# Computational redesign of a minibinder against a phage tail assembly chaperone

## The starting complex

The target was the phage tail assembly chaperone from *Halomonas*, possibly one domain of the full protein. The binder was a 65-residue minibinder made of three helices. Structures and outcomes alike were computed, not measured: each effect was inferred by comparing the interface scores that a structure prediction model gave to the designs. Whether any of these designs binds in reality is unknown.

Target sequence: MAARKNPEAHNLRQELLQPLAGYRHKEVPVPTSKRKVIVREPGADDWLEWQARLQAVAGEEVSEDNSDAVSERISRLDDHTPEAAMLVRVLIDPQTYDRIFSDEDVDSVAASWGPVYGRFLNAAFELAGLTTATPVEDAKKN

Starting binder sequence: KISIRQVLFYALYFNKKFKDFKDEEDIVFGYPEVLIFYLGNDNPTPKDVKEFLEKKYKEYKKKRK

Computed backbone of the complex, before any changes:
């Protein structure tokens, strides 16, 4: 059993090592168990990774002339790699504060994609909306 | 009905379009904003999403002055 550490050093160590530092986050229940996960909002590097993955599945140079056609084509793809690439970065173990999945798990997570992973990812996206300080215009249309 | 993937794809398209007008390093613009727009509007069209993103880009540029 580990001895109690210096409280001041322990708190600073937690702040510096904690992957949640500076991110909005929340606990989300796992429907098939009594456990919970933490989801955090995506950061800039996470959005860049997602962007690269989505561009890869889009496959072609996108222009104004073909953007809707590409949009419809990717909507039909049964390939969740872009979503998985984001989820593995934002899904955190509430006990250890470490990522539950690593970047090497992206293909496995994509292959196992279902409503539960979708729910976790949507929770992370909702947190992102809270951090922009740009309101939705309260459901107003452009 | 367009999906979250499609909405984020339009943000990708606009990030590439906006990058062509900028001299700055890689920035990521519009992803949280378009998600809020999508979640707050019932079944927006591709046109609605594109108009929203263009509006937010113009607002973003004004604030950077």
């Amino acid at each position: 059993m580990a001895a109690r550490k210096n409280p001041e050093a322990h708190n600073l160590r937690q702040e510096l090592l904690q992957p949640l530092a500076g991110y909005r986050h929340k606990e989300v229940p796992v429907p098939t168990s009594k456990r919970k996960v933490i989801v955090r909002e995506p950061g800039a590097d996470d959005w860049l990774e997602w962007q690269a993955r989505l561009q890869a599945v889009a496959g072609e140079e996108v222009s104004e002339d073909n953007s809707d056609a590409v949009s419809e084509r990717i909507s039909r793809l049964d390939d969740h790699t872009p979503e998985a690439a984001m989820l593995v970065r934002v899904l955190i173990d509430p006990q250890t504060y470490d990522r539950i999945f690593s970047d090497e798990d992206v293909d496995s997570v994509a292959a196992s994609w279902g409503p539960v992973y979708g729910r976790f990812l949507n929770a992370a996206f909702e947190l992102a909306g809270l951090t922009t300080a740009t309101p939705v215009e309260d459901a107003k249309k452009n | 009905k367009i999906s979250i993937r499609q909405v984020l794809f339009y943000a990708l398209y606009f990030n590439k379009k906006f990058k062509d007008f900028k001299d700055e390093e890689d920035i990521v613009f519009g992803y949280p904003e378009v998600l809020i727009f999508y979640l707050g509007n019932d079944n927006p069209t591709p046109k609605d999403v594109k108009e929203f993103l263009e509006k937010k880009y113009k607002e973003y540029k004004k604030k950077r002055k």

In the predicted complex, helix 1 of the binder did much of the work. Its I4, L8 and L12 lay against a greasy strip of the target that included W47, W50, L54 and F125. Its F9 sat among target V62, S67, V70, S71 and I74, while Y10 hydrogen-bonded to target D68 and S71. Nearer the start of the helix, Q6 bonded to S71, and R5 paired with target E83.

Helix 2 covered the other side of W47 through V28, Y31 and L35, with P32 and I36 close to target A128 and G129. Helix 3 contributed mainly K50, which formed a salt bridge with target D68.

Mutations were tried in successive rounds, each on the parent sequence, meaning the best design up to that point.

## Helix 1 beside target I74 to E83

Round 1 tested R5V. It was predicted to be severely damaging, so the parent sequence stayed as it was. R5 had formed a salt bridge with target E83, hydrogen-bonded to the backbone of I74, L77 and D79, and rested on I74. The model gave no dependable position for V5. Valine has neither charge nor hydrogen-bonding groups in its side chain, which probably accounts for much of the loss.

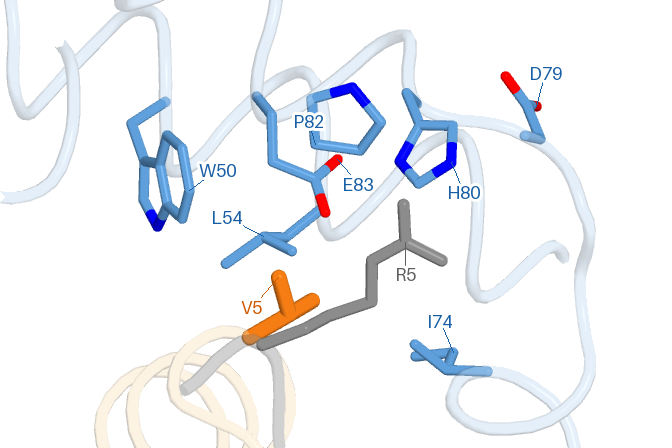
R5V in close-up, with the old side chain in gray, the new one in orange and target residues including I74, D79 and E83 in blue. Each close-up shows one of several predicted models, with close polar atoms joined by dashes; some don't hold up in repeat predictions, and the text doesn't count them.

Round 2 combined R5V/Q6L. The pair was also predicted to diminish binding greatly, and neither mutation was kept. Q6 had hydrogen-bonded to S71 of the target, through both its side chain and its backbone, and had touched S75. Leucine cannot replace those polar contacts, but R5V was already harmful alone, so any share due to Q6L remains unknown.

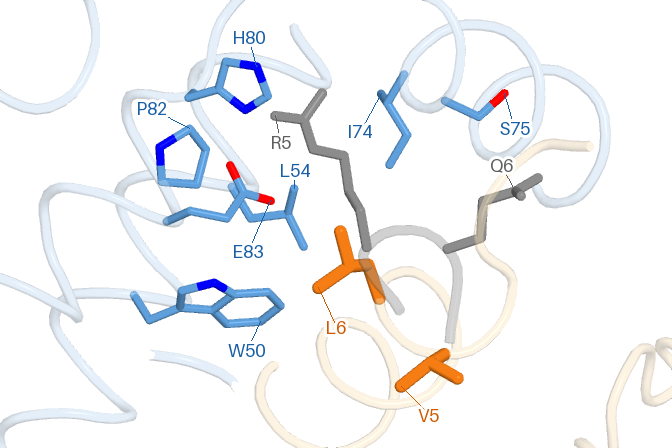
R5V/Q6L laid onto the earlier design's pose, with target I74, S75 and E83 among the residues drawn.

## Helix 2 and the outer part of helix 3

Round 3 tested L35F, which was predicted to be tolerated, with no real change; the parent sequence was retained. L35 had lain against target W47 and F125. F35 kept F125, let go of W47 and reached N122 and E126 instead. One large hydrophobic side chain had replaced another, which may be why the exchange came out even.

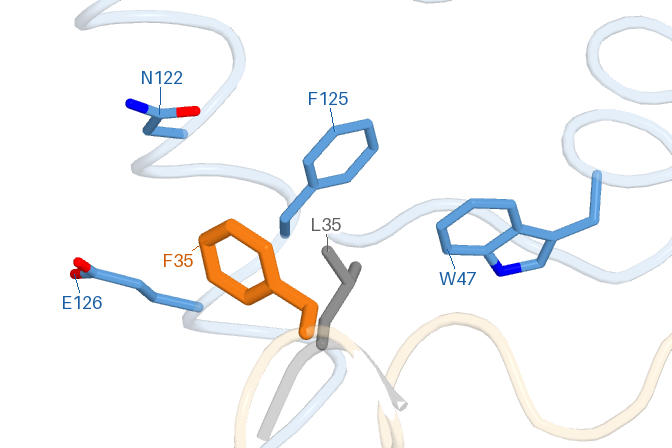
L35F in close-up, with target W47, N122, F125 and E126.

Round 4 tested F37P. It was predicted to be severely damaging and was not adopted. F37 had made no lasting contact with the target, so a lost contact cannot explain the result. Proline fits poorly within a helix, and the likelier cause is disturbance of helix 2, which carries several contact residues.

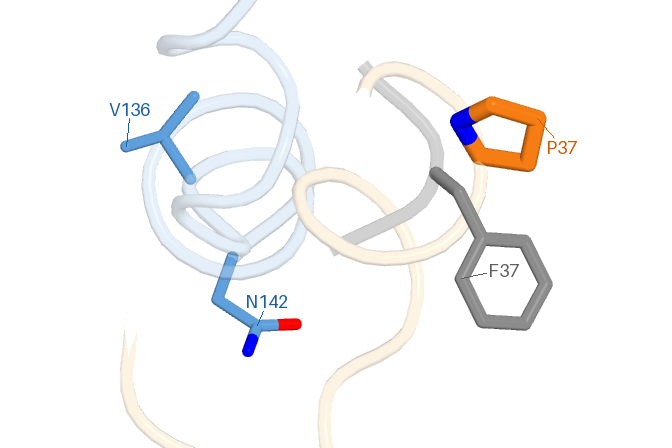
F37P in close-up, with target V136 and N142.

Round 5 tested K56S, and the prediction was essentially neutral. The parent sequence did not change. K56 had only brushed target T134, and S56 held no lasting contact at all. Losing a positive charge at this edge of the complex seemed to matter little.

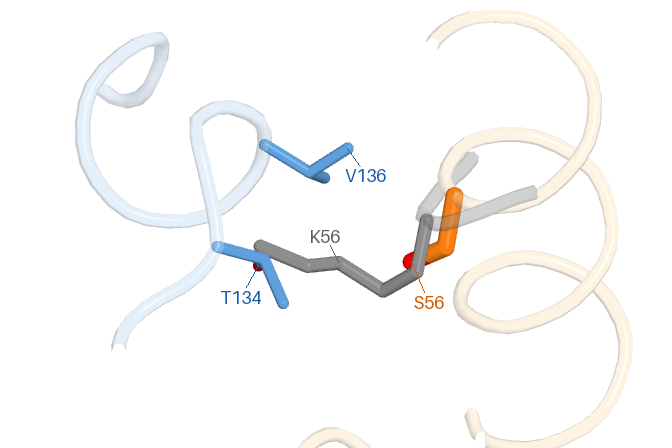
K56S in close-up, with target T134 and V136.

## R5 again, and along helix 3

Round 6 combined R5M/F52L. The pair was predicted to be damaging, and the parent sequence was kept. Methionine is longer than valine but still uncharged, so it could not preserve the salt bridge from R5 to target E83. F52 had no steady contact with the target. The model placed neither new residue reliably, and the two effects were not separated.

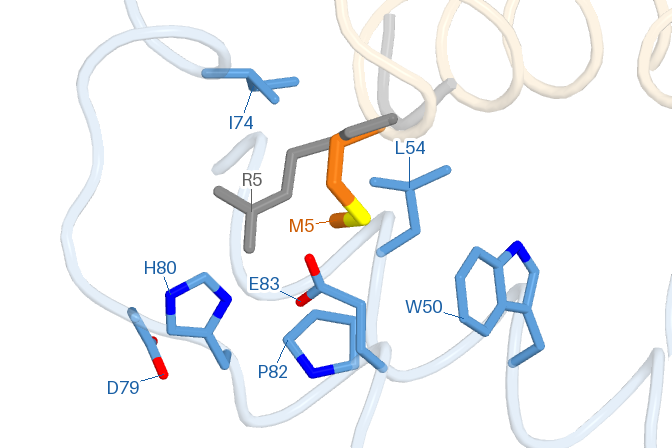
R5M in close-up, with target I74, D79 and E83 among the residues drawn.

Round 7 combined F37W/K55L, which was predicted to be tolerated without gain, so neither mutation was carried forward. F37 and W37 alike lacked steady target contacts, and K55 had merely grazed target E137. Elsewhere, binder K17 gained a salt bridge with target E64, while Q6 lost its backbone bond to S71 and K50 its bond to S67. These shifts appeared to balance out.

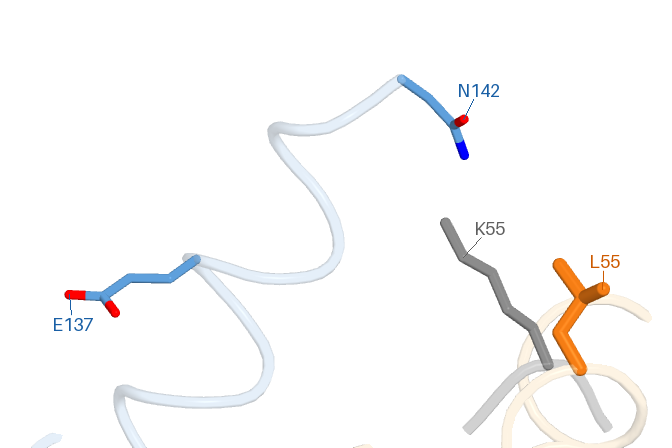
K55L in close-up, with target E137 and N142.

Round 8 tested K50P. This mutation was predicted to diminish binding, and K50 remained in the parent sequence. The lysine had hydrogen-bonded to target S67 and formed a salt bridge with D68. Proline carries no charge to pair with D68 and tends to disrupt a helix; either fault, or both, could lie behind the loss.

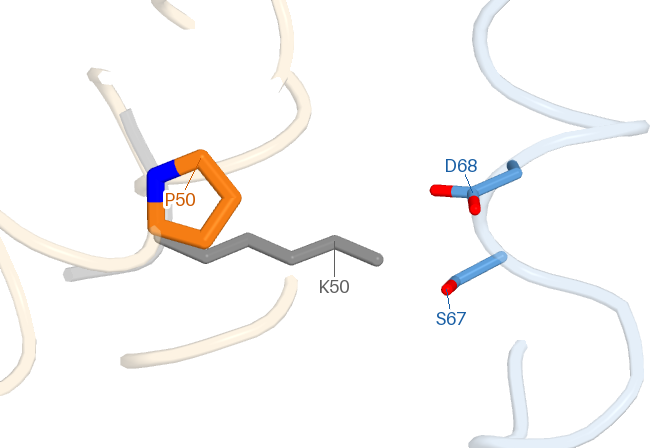
K50P in close-up, with target S67 and D68.

Round 9 tested K55E. Despite the reversal of charge, it was predicted to be tolerated, with binding about level, and the parent sequence stood. The faint contact between K55 and target E137 disappeared. That contact was so slight that its loss probably cost little.

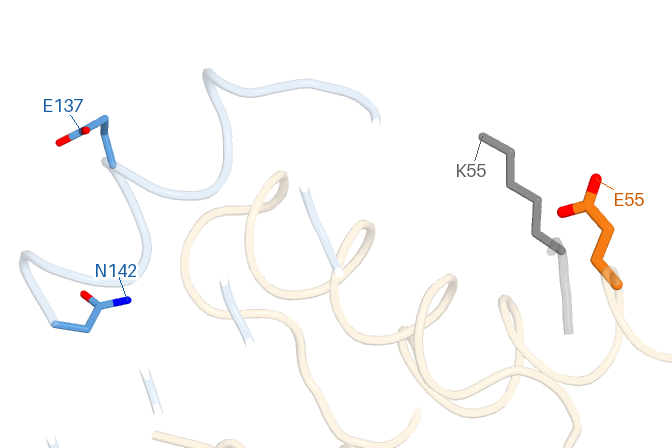
K55E in close-up, with target E137 and N142.

## Around target W47, F125 and the S67 to S75 helix

Round 10 tested L39I, another change predicted to be neutral, and L39 was retained. The leucine had just reached target E126, whereas I39 settled against G129. The two side chains are equally greasy and similar in size, which fits the small effect.

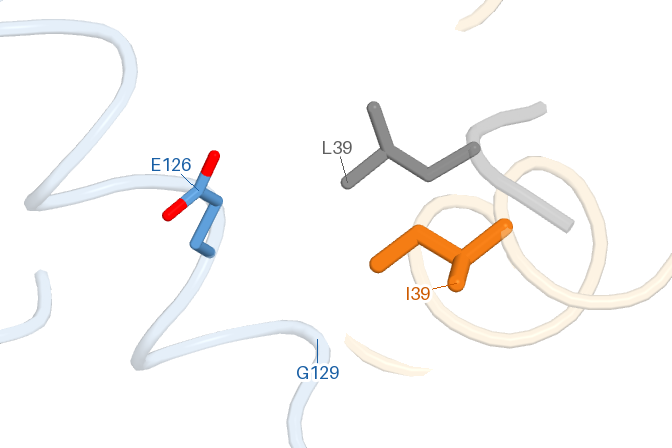
L39I in close-up, with target E126 and G129.

Round 11 combined I4E/K50R. Together they were predicted to be damaging, and both were dropped. E4 still touched target F125, but it put a negative charge beside an aromatic ring where isoleucine had offered a greasy surface. R50 kept the salt bridge with D68 and lost the bond to S67. The binder's pose also shifted, and the contributions cannot be told apart.

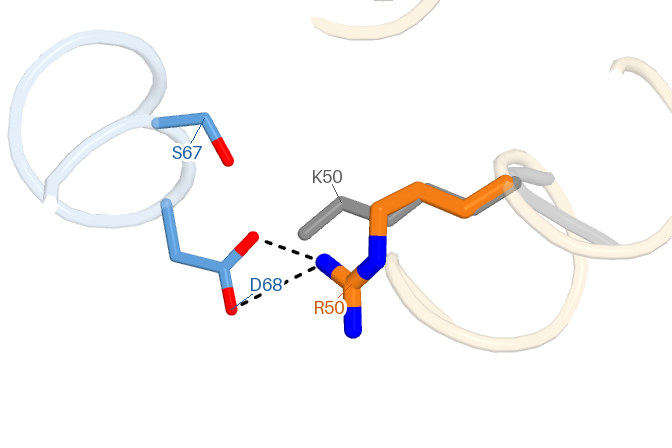
K50R in close-up, with target S67 and D68.

Round 12 tested D26N. It was predicted to be tolerated, leaving binding much the same, and the parent sequence was unchanged. Both D26 and N26 made only a marginal contact with target L48. With so little interaction there, removing the charge had no clear consequence.

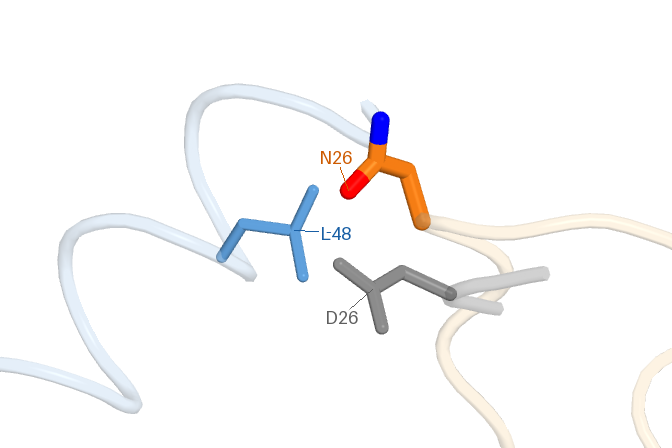
D26N in close-up, with target L48.

Round 13 combined Y31I/L35P. The prediction was damaging, and the parent sequence kept both original residues. Y31 had lain against target W47 and W50 and hydrogen-bonded to Q51; L35 had covered W47 and F125. Isoleucine lacks the tyrosine's hydroxyl, and proline is a poor helix residue. Either could have contributed, and neither new side chain was placed with confidence.

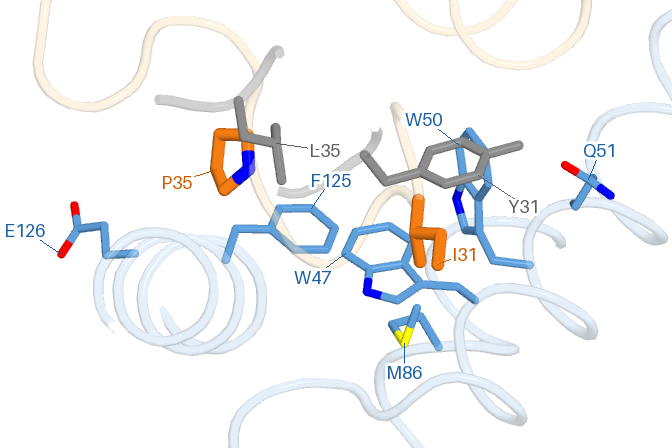
Y31I/L35P laid onto the earlier design's pose, with target W47, Q51 and F125 among the residues drawn.

Round 14 combined Q6E/F9L. These mutations were predicted to diminish binding and were not kept. F9 had filled a patch formed by target V62, S67, V70, S71 and I74, and leucine offers a smaller, non-aromatic surface there. Q6E added a negative charge near S71 and S75. The round does not show which change mattered more.

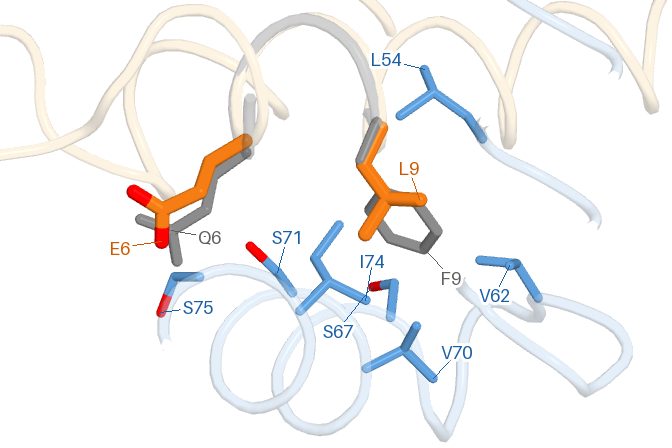
Q6E/F9L in close-up, with target V62, V70, S71 and I74 among the residues drawn.

Round 15 tested Y31F, a change that removes a single hydroxyl group. It was predicted to be damaging, so Y31 stayed. F31 still lay against target W47 and Q51, but the hydrogen bond to Q51 was gone, as was the contact with W50. The missing hydroxyl is the most direct explanation. Contacts of Q6 and K50 were lost as well, though similar losses had accompanied neutral rounds.

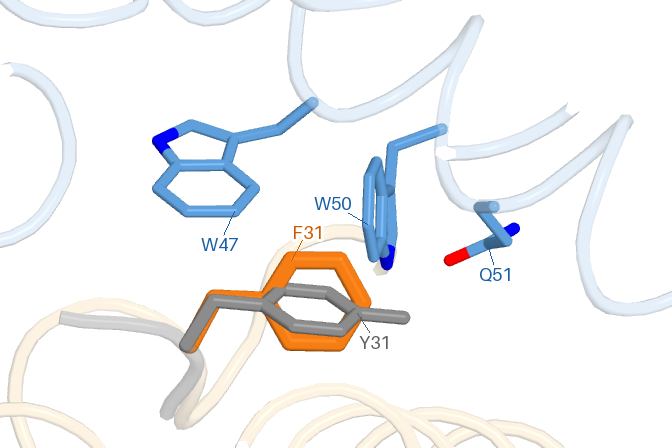
Y31F in close-up, with target W47, W50 and Q51.

Round 16 combined D26E/L35S. The pair was predicted to diminish binding, and the parent sequence was kept. L35 had given target W47 and F125 a greasy partner; serine is small and polar, and its position was uncertain. D26 had barely met L48, which makes L35S the likelier source of the loss, although D26E was never tested alone.

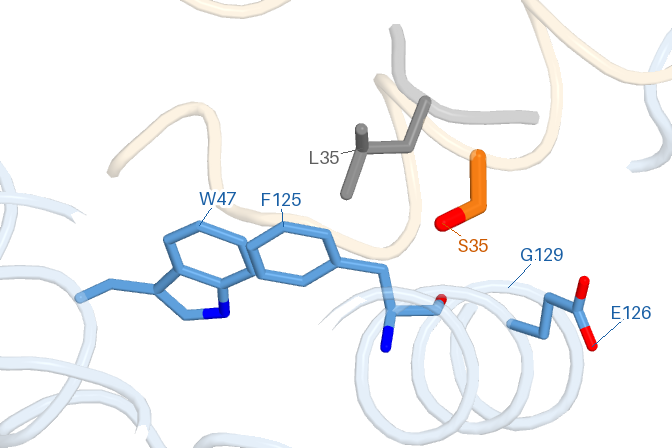
L35S laid onto the earlier design's pose, with target W47, F125, E126 and G129.

## Helix 1 beside target E64, helix 2 beside A128

Round 17 tested Y13V. It was predicted to be advantageous, by a clear margin, and V13 entered the parent sequence. Y13 had rested on target S63 and E64; V13 touched E64 and S67. Nearby, F9 reached L54, K16 met V62 and K17 lay against E64. The smaller side chain may have left more room for these neighbors, which would outweigh the weakened contacts of Q6 and K50.

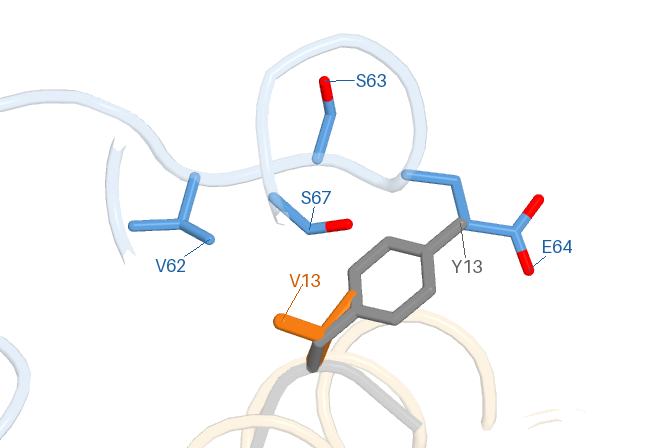
Y13V in close-up, with target V62, S63, E64 and S67.

Round 18 added N15L/L39F to the Y13V parent. The pair was predicted to boost binding clearly, and both mutations were carried forward. F39 now lay against target F125 and E126, where L39 had only skimmed E126. The larger aromatic surface beside F125 offers a plausible reason. Residue 15 barely touched target Q51 before and after, so its contribution is unclear.

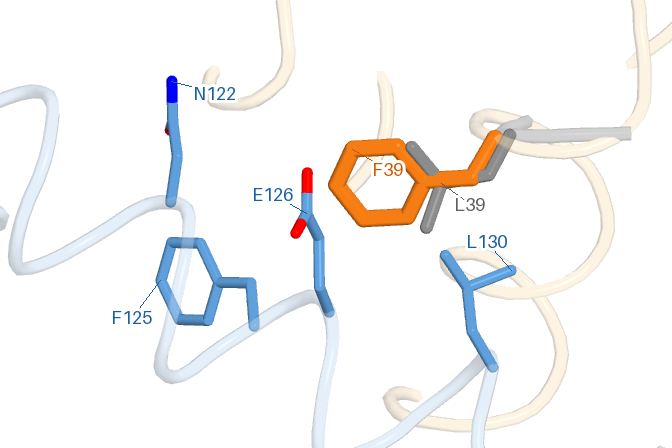
L39F in close-up, with target N122, F125, E126 and L130.

Round 19 tested P32N on that improved parent. It was predicted to be strongly advantageous, and N32 was adopted. P32 had made only faint contacts with target W47, A128 and G129, whereas N32 settled on A128. Binder E24 also came close to target D45, a pairing of like charges that should not help. One modest new contact does not explain so large a gain; asparagine may simply suit the middle of helix 2 better than proline.

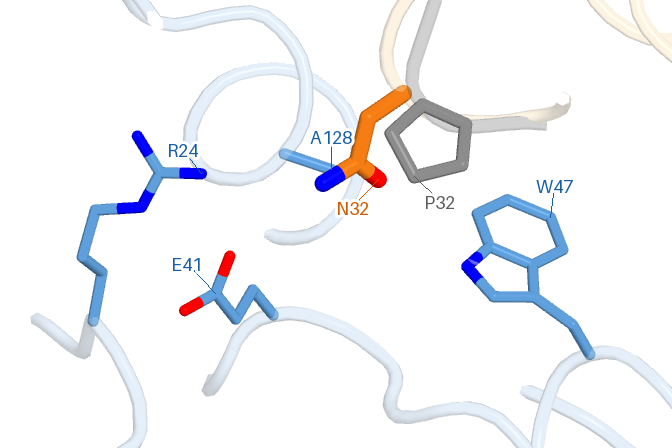
P32N in close-up, with target R24, E41, W47 and A128.

## The final complex

The best design overall was the last parent sequence, which carried Y13V/N15L/L39F/P32N. It was predicted to bind far better than the starting design, and its interface was modelled with confidence.

Final binder sequence: KISIRQVLFYALVFLKKFKDFKDEEDIVFGYNEVLIFYFGNDNPTPKDVKEFLEKKYKEYKKKRK

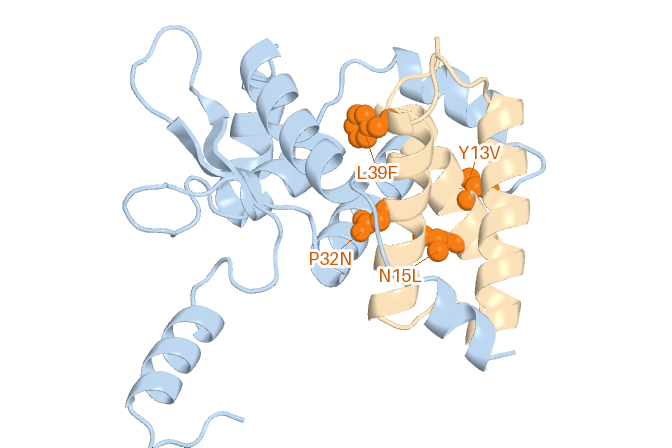
The whole final complex, with the target in pale blue, the binder in pale orange and the side chains that differ from the start shown as orange spheres.

## What this target wants from a binder

The predictions favor a positive charge at binder position 5, facing target E83. Both uncharged replacements of R5 came out worse, although methionine was tested only alongside F52L. A positive charge also appears useful at position 50, opposite target D68. Proline failed there, while arginine kept the salt bridge but was tried only with I4E.

Around target W47 and F125, the predictions favor greasy side chains. Position 35 accepted leucine or phenylalanine; serine and proline appeared only in losing pairs. Phenylalanine at position 39 belonged to a winning pair, while isoleucine there was neutral. At position 31, tyrosine is the better choice, since removing its hydroxyl was enough to lower predicted binding. The aromatic F9 and the polar Q6 are sensibly kept, though their replacements were never judged separately from other changes.

Valine was favored over tyrosine at position 13, a reminder that a larger side chain is not always better. Asparagine was strongly favored over proline at position 32, for reasons the contacts only partly reveal. The outer positions 55 and 56 tolerated loss of their positive charge, so they offer little leverage.

What to avoid is proline within the binder's helices, even where a residue does not touch the target, as F37P showed. Negative charge also deserves caution. In the final model, binder E24 lies near target D45 and E54 near E64; these like-charged pairs are reasonable places to look next, but no mutation has tested them.